The target is a DNA methyltransferase from the Terrabacteria group, or possibly one domain of it. Its binding site combines a helical surface with neighbouring loops and presents both nonpolar and charged side chains.

Target sequence: MDRALAARMLEVVQDIPPGRVATYGDVAARAGSASPRFAGWVLAHLSDETTPWHRVIRADGRLVAALREEQSRRLRTEGVPVDDGRVDLAHYRLRE

The binder is an antibody Fv, which starts as: VH: QVQLQQSGADLVRPGASVKLSCTASGFTITRYALHWVKQRPEQGLEWIGRINLVEGSIKYAPKFQDKATLTADTSSNTAYLQLSSLTSEDTAVYYCGRQKLGVSWGQGTTLTVSS VL: DIVMTQSQKLMSTSVGDRVSITCKASQIVNLHLAWYQQKPGQSPKPLIYLASVRNTGVPDRFTGSGSGTDFTLTINNVQSDDLADYFCLQYVEGQLTFGAGTKLELK

Modelled complex:
Amino acid sequence: MDRALAARMLEVVQDIPPGRVATYGDVAARAGSASPRFAGWVLAHLSDETTPWHRVIRADGRLVAALREEQSRRLRTEGVPVDDGRVDLAHYRLRE
Amino acid sequence: QVQLQQSGADLVRPGASVKLSCTASGFTITRYALHWVKQRPEQGLEWIGRINLVEGSIKYAPKFQDKATLTADTSSNTAYLQLSSLTSEDTAVYYCGRQKLGVSWGQGTTLTVSS
Amino acid sequence: DIVMTQSQKLMSTSVGDRVSITCKASQIVNLHLAWYQQKPGQSPKPLIYLASVRNTGVPDRFTGSGSGTDFTLTINNVQSDDLADYFCLQYVEGQLTFGAGTKLELK
Repeated sequence: MDRALAARMLEVVQDIPPGRVATYGDVAARAGSASPRFAGWVLAHLSDETTPWHRVIRADGRLVAALREEQSRRLRTEGVPVDDGRVDLAHYRLRE
Repeated sequence: QVQLQQSGADLVRPGASVKLSCTASGFTITRYALHWVKQRPEQGLEWIGRINLVEGSIKYAPKFQDKATLTADTSSNTAYLQLSSLTSEDTAVYYCGRQKLGVSWGQGTTLTVSS
Repeated sequence: DIVMTQSQKLMSTSVGDRVSITCKASQIVNLHLAWYQQKPGQSPKPLIYLASVRNTGVPDRFTGSGSGTDFTLTINNVQSDDLADYFCLQYVEGQLTFGAGTKLELK
């Protein structure tokens, strides 16, 4: 496993402010990787209690089904609306 | 520049309470967990607890459950450690630390409890 | 509770040597393991996080390794500025526990 890349991905996620979201592809790209799948793996296996994993969503704006209720709760607390398991990426996606 | 600026050295009497401060610059404390630790030369580093402002929870080490109270003031970007019923065993250096992957520490506050 | 054990309390070395400081966890800590350097009167300085990733500004002669419960901080080409106390720290699940420290001193 590429620990340096995993650390960069975790740093990207830690820097997503409340009220904003990023896609798995955004996390990968900002860390210098073409692998959204590895970003998903990193969040699933290497997050700690302070990692704002809930701010990372799919490219189509959908939440992960297994996490949908908890992720929705955290996003709504931060002022990000979640409608039918979807976030409006045009409005809430992390900008460059 | 990211910094944790801790309050200055304090000298207090046994039985009193003290409130130590830790002010963040370069980041917003509501985005992280902040830890407090106690260090005495022969005892090493001891975890007191942490306040997790991302999820709004506080956790204490059992040893400090009745000694320490962690609070924060988001408007001043400052975390606090209150220590009650002070004794000579509370004489130590206290560090606050921001958890971002690992933990980075402030400069420490020396507390001396003396009759 | 996860206990972190540093069995070496004191290590004597010479400038230019390679030293290895060990840390053992009582339970698996995954990759949530960090190393710190501390000099008298100073706060702990972060060296390594995620068991092997160097913090910014840390020279590449400091390396972290290990898996499961056994972790090592290796210092290659020891310099006089490296004489300090070294602690491991686990940060699994919102609590911290520390090794008791290893003091590195010059022969």

Numbering runs sequentially along each chain rather than following an antibody scheme. Binder residues are marked heavy or light, and all others belong to the target. All structures and binding outcomes here are computed predictions, and none is measured experimentally. Each round makes one or more replacements in the parent, the best design so far.

## Round 1

For the variant with heavy Q99I and light Q95P, binding probably deteriorates sharply. In the parent, heavy Q99 in CDR-H3 hydrogen-bonds to D48 and rests against T50, while light Q95 in CDR-L3 makes no lasting contact. The variant cannot be placed reliably on the target. Either the missing polar group or a proline-distorted loop could be responsible.

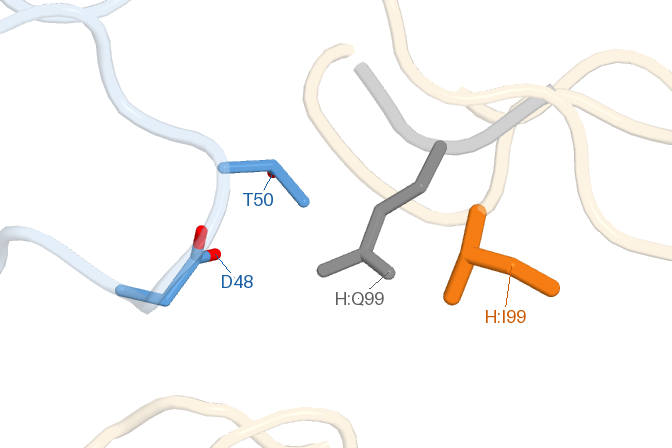
Heavy Q99I near D48 and T50, with the old side chain gray, the new one orange and target residues blue. In every panel, a dashed line is a polar contact in that particular model; the text goes by what most predictions agree on, which may be fewer bonds.

## Round 2

Heavy T28P may leave the binder about as potent as the parent. Neither threonine nor proline at this CDR-H1 position steadily touches the target, which suggests why the exchange matters little. It is not kept.

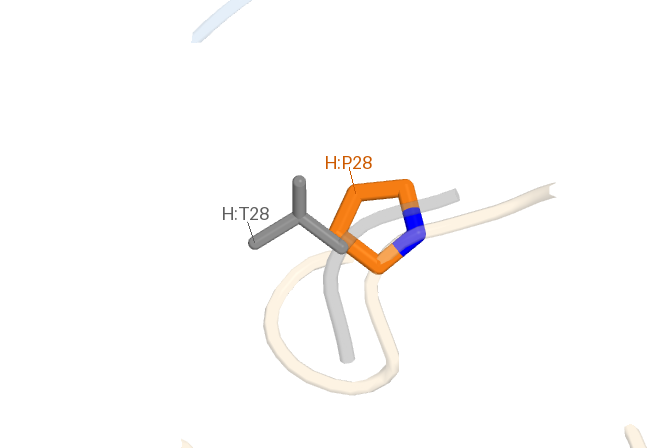
Heavy T28P, with no target residue near enough to draw.

## Round 3

According to the prediction, the heavy K100H variant binds much as the parent does. In CDR-H3, lysine forms a salt bridge with D15 and lies against Q14. Histidine retains Q14 and instead packs against and hydrogen-bonds to E11. One polar contact appears to substitute for another, and the parent stands.

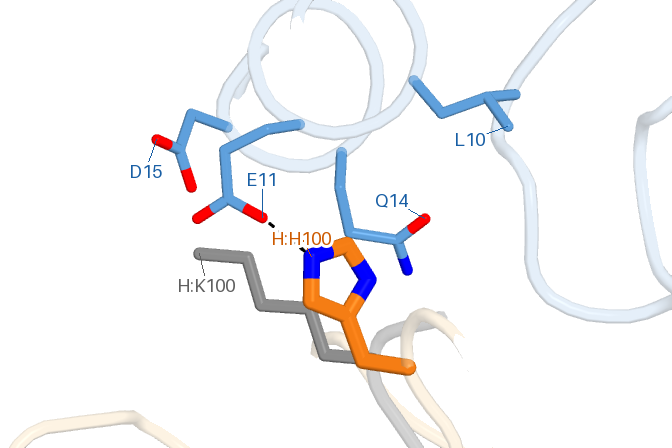
Heavy K100H beside L10, E11, Q14 and D15.

## Round 4

With light L50N, binding probably weakens greatly. The CDR-L2 leucine covers A7 and L10, a nonpolar patch on a target helix. No dependable complex emerges for the variant, but a polar amide is plausibly a poor partner for this surface.

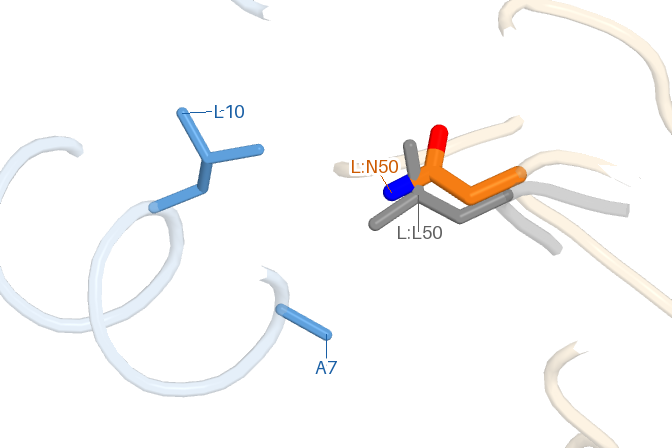
Light L50N facing A7 and L10.

## Round 5

Light L31I may yield a binder of similar potency to the parent, and it is not adopted. Both isomers at this CDR-L1 position lie against R3 and L46, and light H32 gains packing with L46. The site seems tolerant of altered branching.

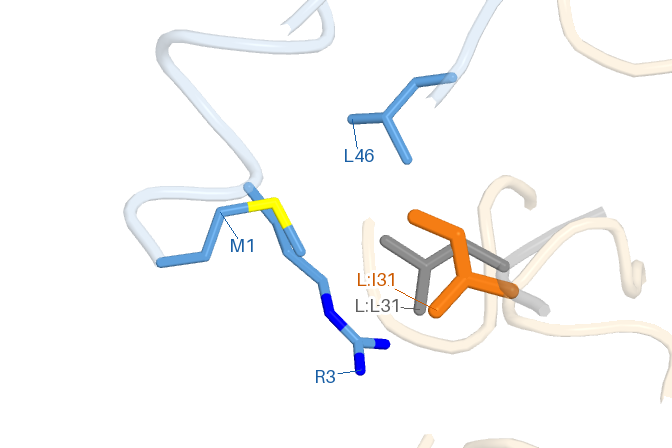
Light L31I with M1, R3 and L46.

## Round 6

The variant with light L31M and light E93Y is predicted to bind about as well as the parent. Methionine keeps the R3 and L46 contacts and also reaches M1. In CDR-L3, tyrosine grazes E49, where glutamate has no stable partner. The added contact brings no evident benefit, and neither replacement is kept.

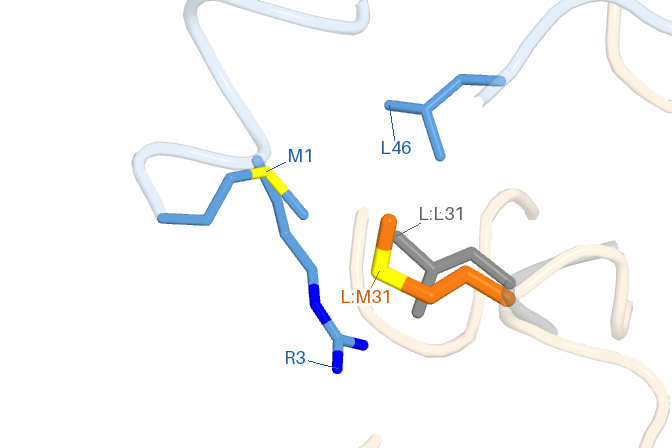
Light L31M with M1, R3 and L46.

## Round 7

For the heavy R31Q variant, binding probably improves, and it becomes the parent. The CDR-H1 arginine hydrogen-bonds to the D15 backbone and lies over P17 and P18. Glutamine keeps only P17 in this model, but neighbouring heavy Y32 gains a hydrogen bond to D15. The smaller, neutral side chain may let the loop settle more favorably.

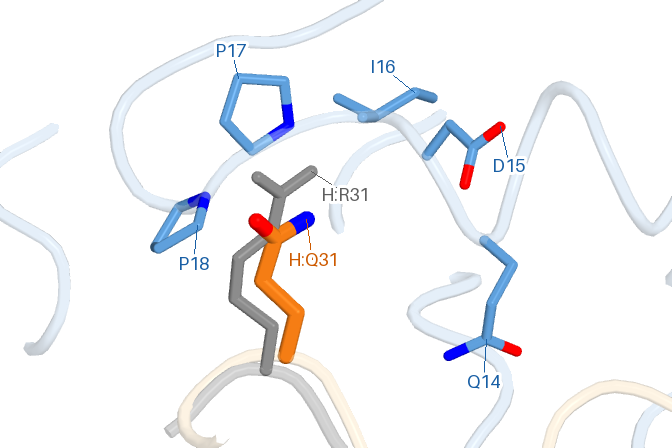
Heavy R31Q alongside D15, P17 and P18.

## Round 8

Light S52R may render the binder less potent than the parent. The CDR-L2 serine touches R3 and hydrogen-bonds to it. Arginine still touches R3 but exchanges that bond for a close approach of positive charges, so repulsion is a likely cause.

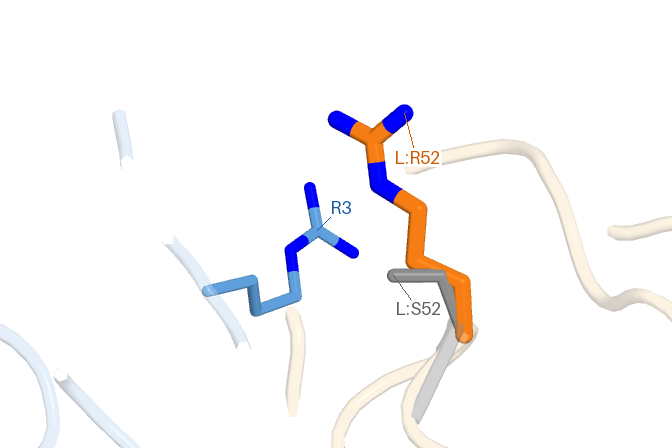
Light S52R next to R3.

## Round 9

The prediction has heavy A33S binding about the same as the parent. Alanine in CDR-H1 sits against T50, whereas serine hydrogen-bonds to E49. Elsewhere, heavy E55 gains a salt bridge with R74, and heavy Y32 loses its bond to D15. Gains and losses may cancel, and alanine stays.

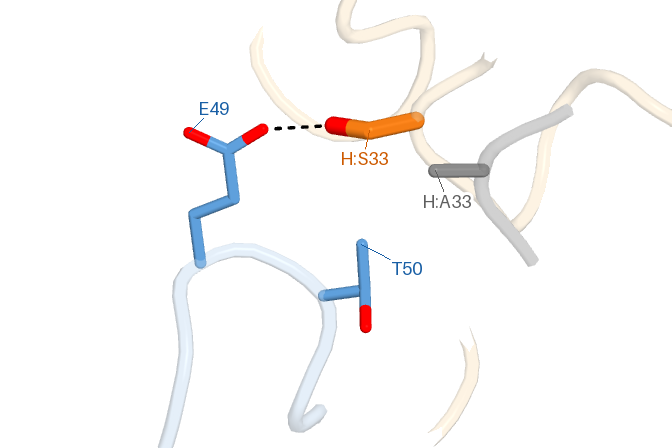
Heavy A33S near E49 and T50.

## Round 10

For the light H32T variant, binding probably deteriorates. Histidine in CDR-L1 hydrogen-bonds to the L46 backbone, while threonine makes no persistent contact. Although also polar, it is presumably too short to span the gap.

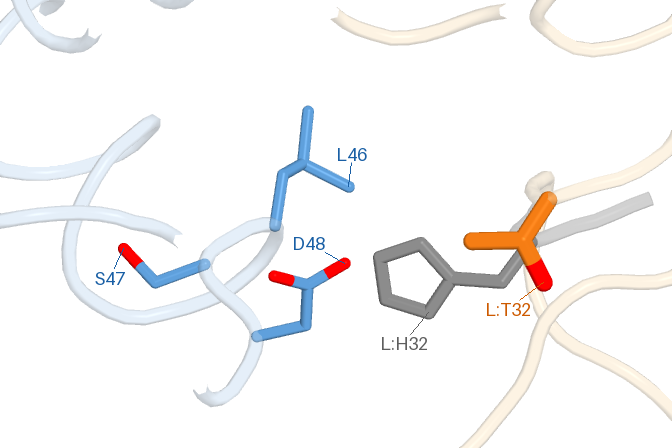
Light H32T opposite L46, S47 and D48.

## Round 11

Heavy Q31R with heavy K100N may make the binder less potent than the parent. The restored arginine keeps P17, and its backbone hydrogen-bonds to Q14. Asparagine gives up lysine's D15 salt bridge and E11 packing, and only brushes Q14. That loss could matter, but undoing round 7 might alone explain the decline.

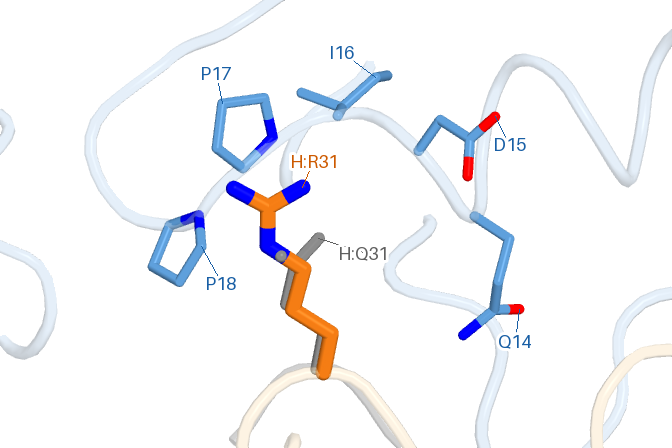
Heavy Q31R alongside Q14, D15 and P17.

## Round 12

According to the prediction, heavy L101V binds better than the parent, and it is carried forward. Both side chains in CDR-H3 press against L10 and E11, so the direct contacts do not explain the gain. Heavy E55 no longer sits near the like-charged E49, which may contribute.

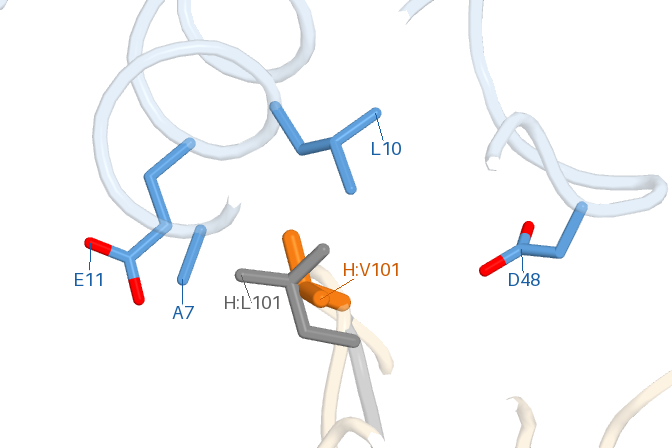
Heavy L101V among A7, L10, E11 and D48.

## Round 13

With heavy T30S and heavy K100H, binding probably persists unchanged, and the parent is retained. Serine drops threonine's marginal contact between CDR-H1 and P18. Histidine lies along E11, Q14 and D15, and its hydrogen bond to D15 plausibly stands in for the salt bridge.

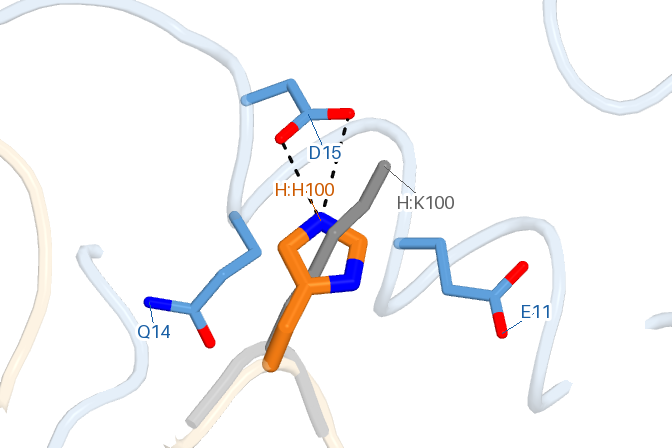
Heavy K100H beside E11, Q14 and D15.

## Round 14

Heavy K100F may render the binder far less potent than the parent. Phenylalanine covers E11, Q14 and D15, as histidine can, but offers neither a salt bridge nor a hydrogen bond. Heavy Q31 also loses a bond to the D15 backbone that is present in the current parent. This acidic patch apparently needs a polar partner as well as packing.

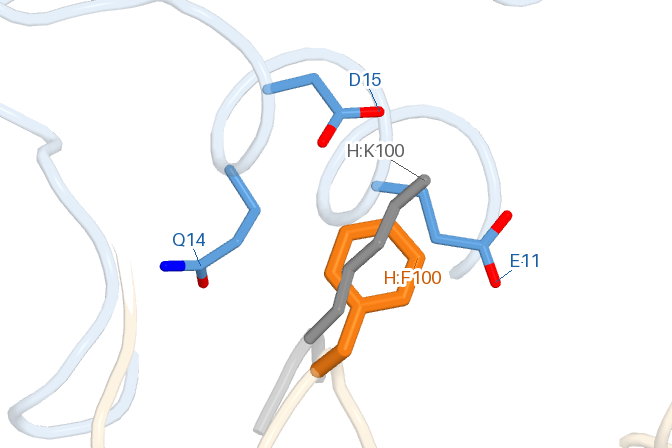
Heavy K100F beside E11, Q14 and D15.

## Round 15

The variant with light L31D and light Y49F is predicted to bind worse than the parent. Aspartate keeps L46 and trades packing against R3 for a salt bridge. Phenylalanine, in the framework, keeps A7 but loses tyrosine's packing and hydrogen bond with E11. The missing hydroxyl, a charge beside nonpolar L46, or both could be the cause.

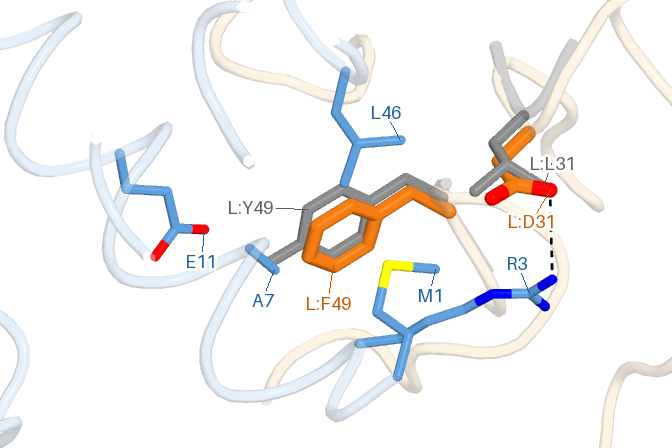
Light L31D and light Y49F with R3, A7, E11 and L46.

## Round 16

For the variant with heavy V54S and heavy E55D, binding probably improves, making it the new parent. In CDR-H2, valine's packing against P18 and E78 gives way to hydrogen bonds from serine's side chain and backbone to R55. Aspartate loses glutamate's faint contact with T77. The new bonds are a plausible explanation, although neither replacement is tested alone.

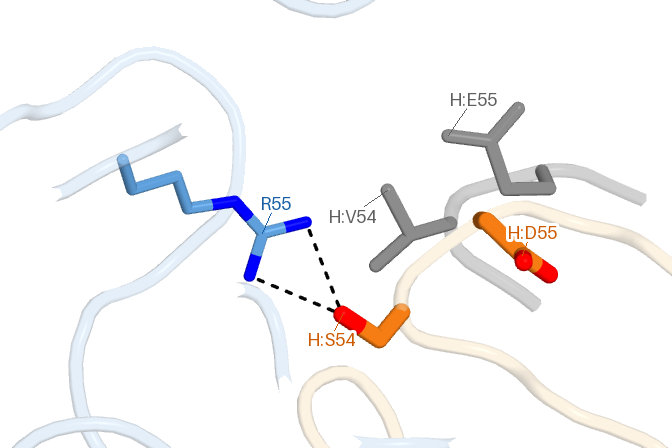
Heavy V54S and heavy E55D near R55, with the old binder overlaid on the new pose.

## Round 17

Heavy A33G with heavy S54L may lower potency relative to the parent. Glycine scarcely reaches T50, which alanine packs against, and heavy Q99 also loses T50. Leucine meets T50 and P52 but forfeits the hydrogen bonds to R55. The new packing seemingly fails to offset these losses, whose effects cannot be separated.

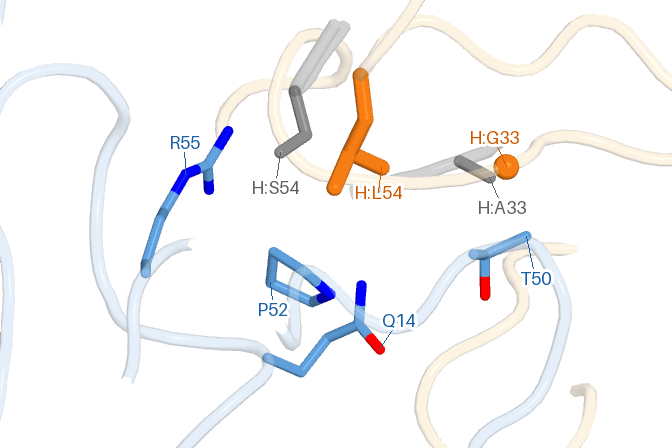
Heavy S54L and heavy A33G with T50, P52 and R55.

## Round 18

Heavy K100H, now alone in the updated parent, is predicted to make no appreciable difference to binding. Histidine packs along E11, Q14 and D15, hydrogen-bonding to D15 and the E11 backbone. These bonds seem to compensate for the salt bridge, and lysine stays.

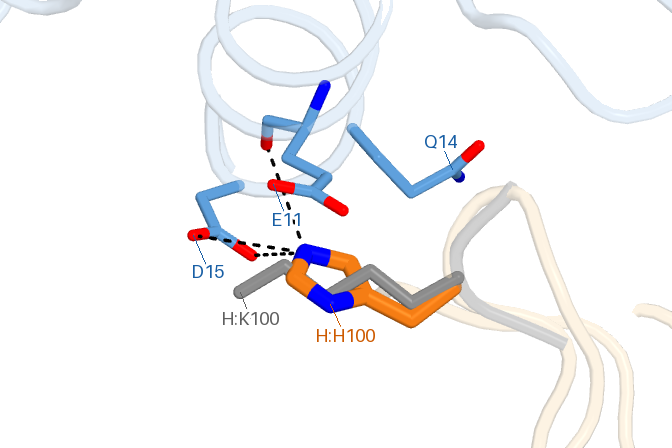
Heavy K100H against E11, Q14 and D15.

## The final design and the target's preferences

The best design carries heavy R31Q, heavy V54S, heavy E55D and heavy L101V. It is predicted to bind far better than the start, with a confidently modelled interface.

Final sequence: VH: QVQLQQSGADLVRPGASVKLSCTASGFTITQYALHWVKQRPEQGLEWIGRINLSDGSIKYAPKFQDKATLTADTSSNTAYLQLSSLTSEDTAVYYCGRQKVGVSWGQGTTLTVSS VL: DIVMTQSQKLMSTSVGDRVSITCKASQIVNLHLAWYQQKPGQSPKPLIYLASVRNTGVPDRFTGSGSGTDFTLTINNVQSDDLADYFCLQYVEGQLTFGAGTKLELK

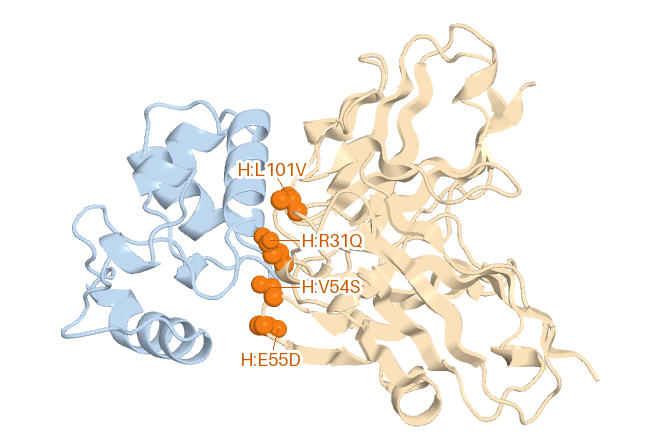
The final complex, with the target pale blue, the binder pale orange and side chains that differ from the start as orange spheres.

On the light chain, the predictions favor nonpolar side chains over nonpolar patches: light L50 against A7 and L10, and leucine, isoleucine or methionine at light 31 against R3 and L46. Hydrogen bonds flank these, from light S52 to R3, light H32 to the L46 backbone and, with less certain importance, light Y49 to E11.

On the heavy chain, they favor lysine or histidine at heavy 100 facing E11 and D15, valine over leucine at heavy 101, and glutamine over arginine at heavy 31. Paired replacements also support heavy S54 near R55, together with heavy D55, and retaining heavy Q99 at D48 and heavy A33 at T50. Heavy R50 and heavy K59 form modelled salt bridges with E49 but remain untested.

The predictions disfavor a polar amide at light 50, a nonpolar ring at heavy 100, a positive charge beside R3, and a side chain at light 32 too short to reach the target backbone.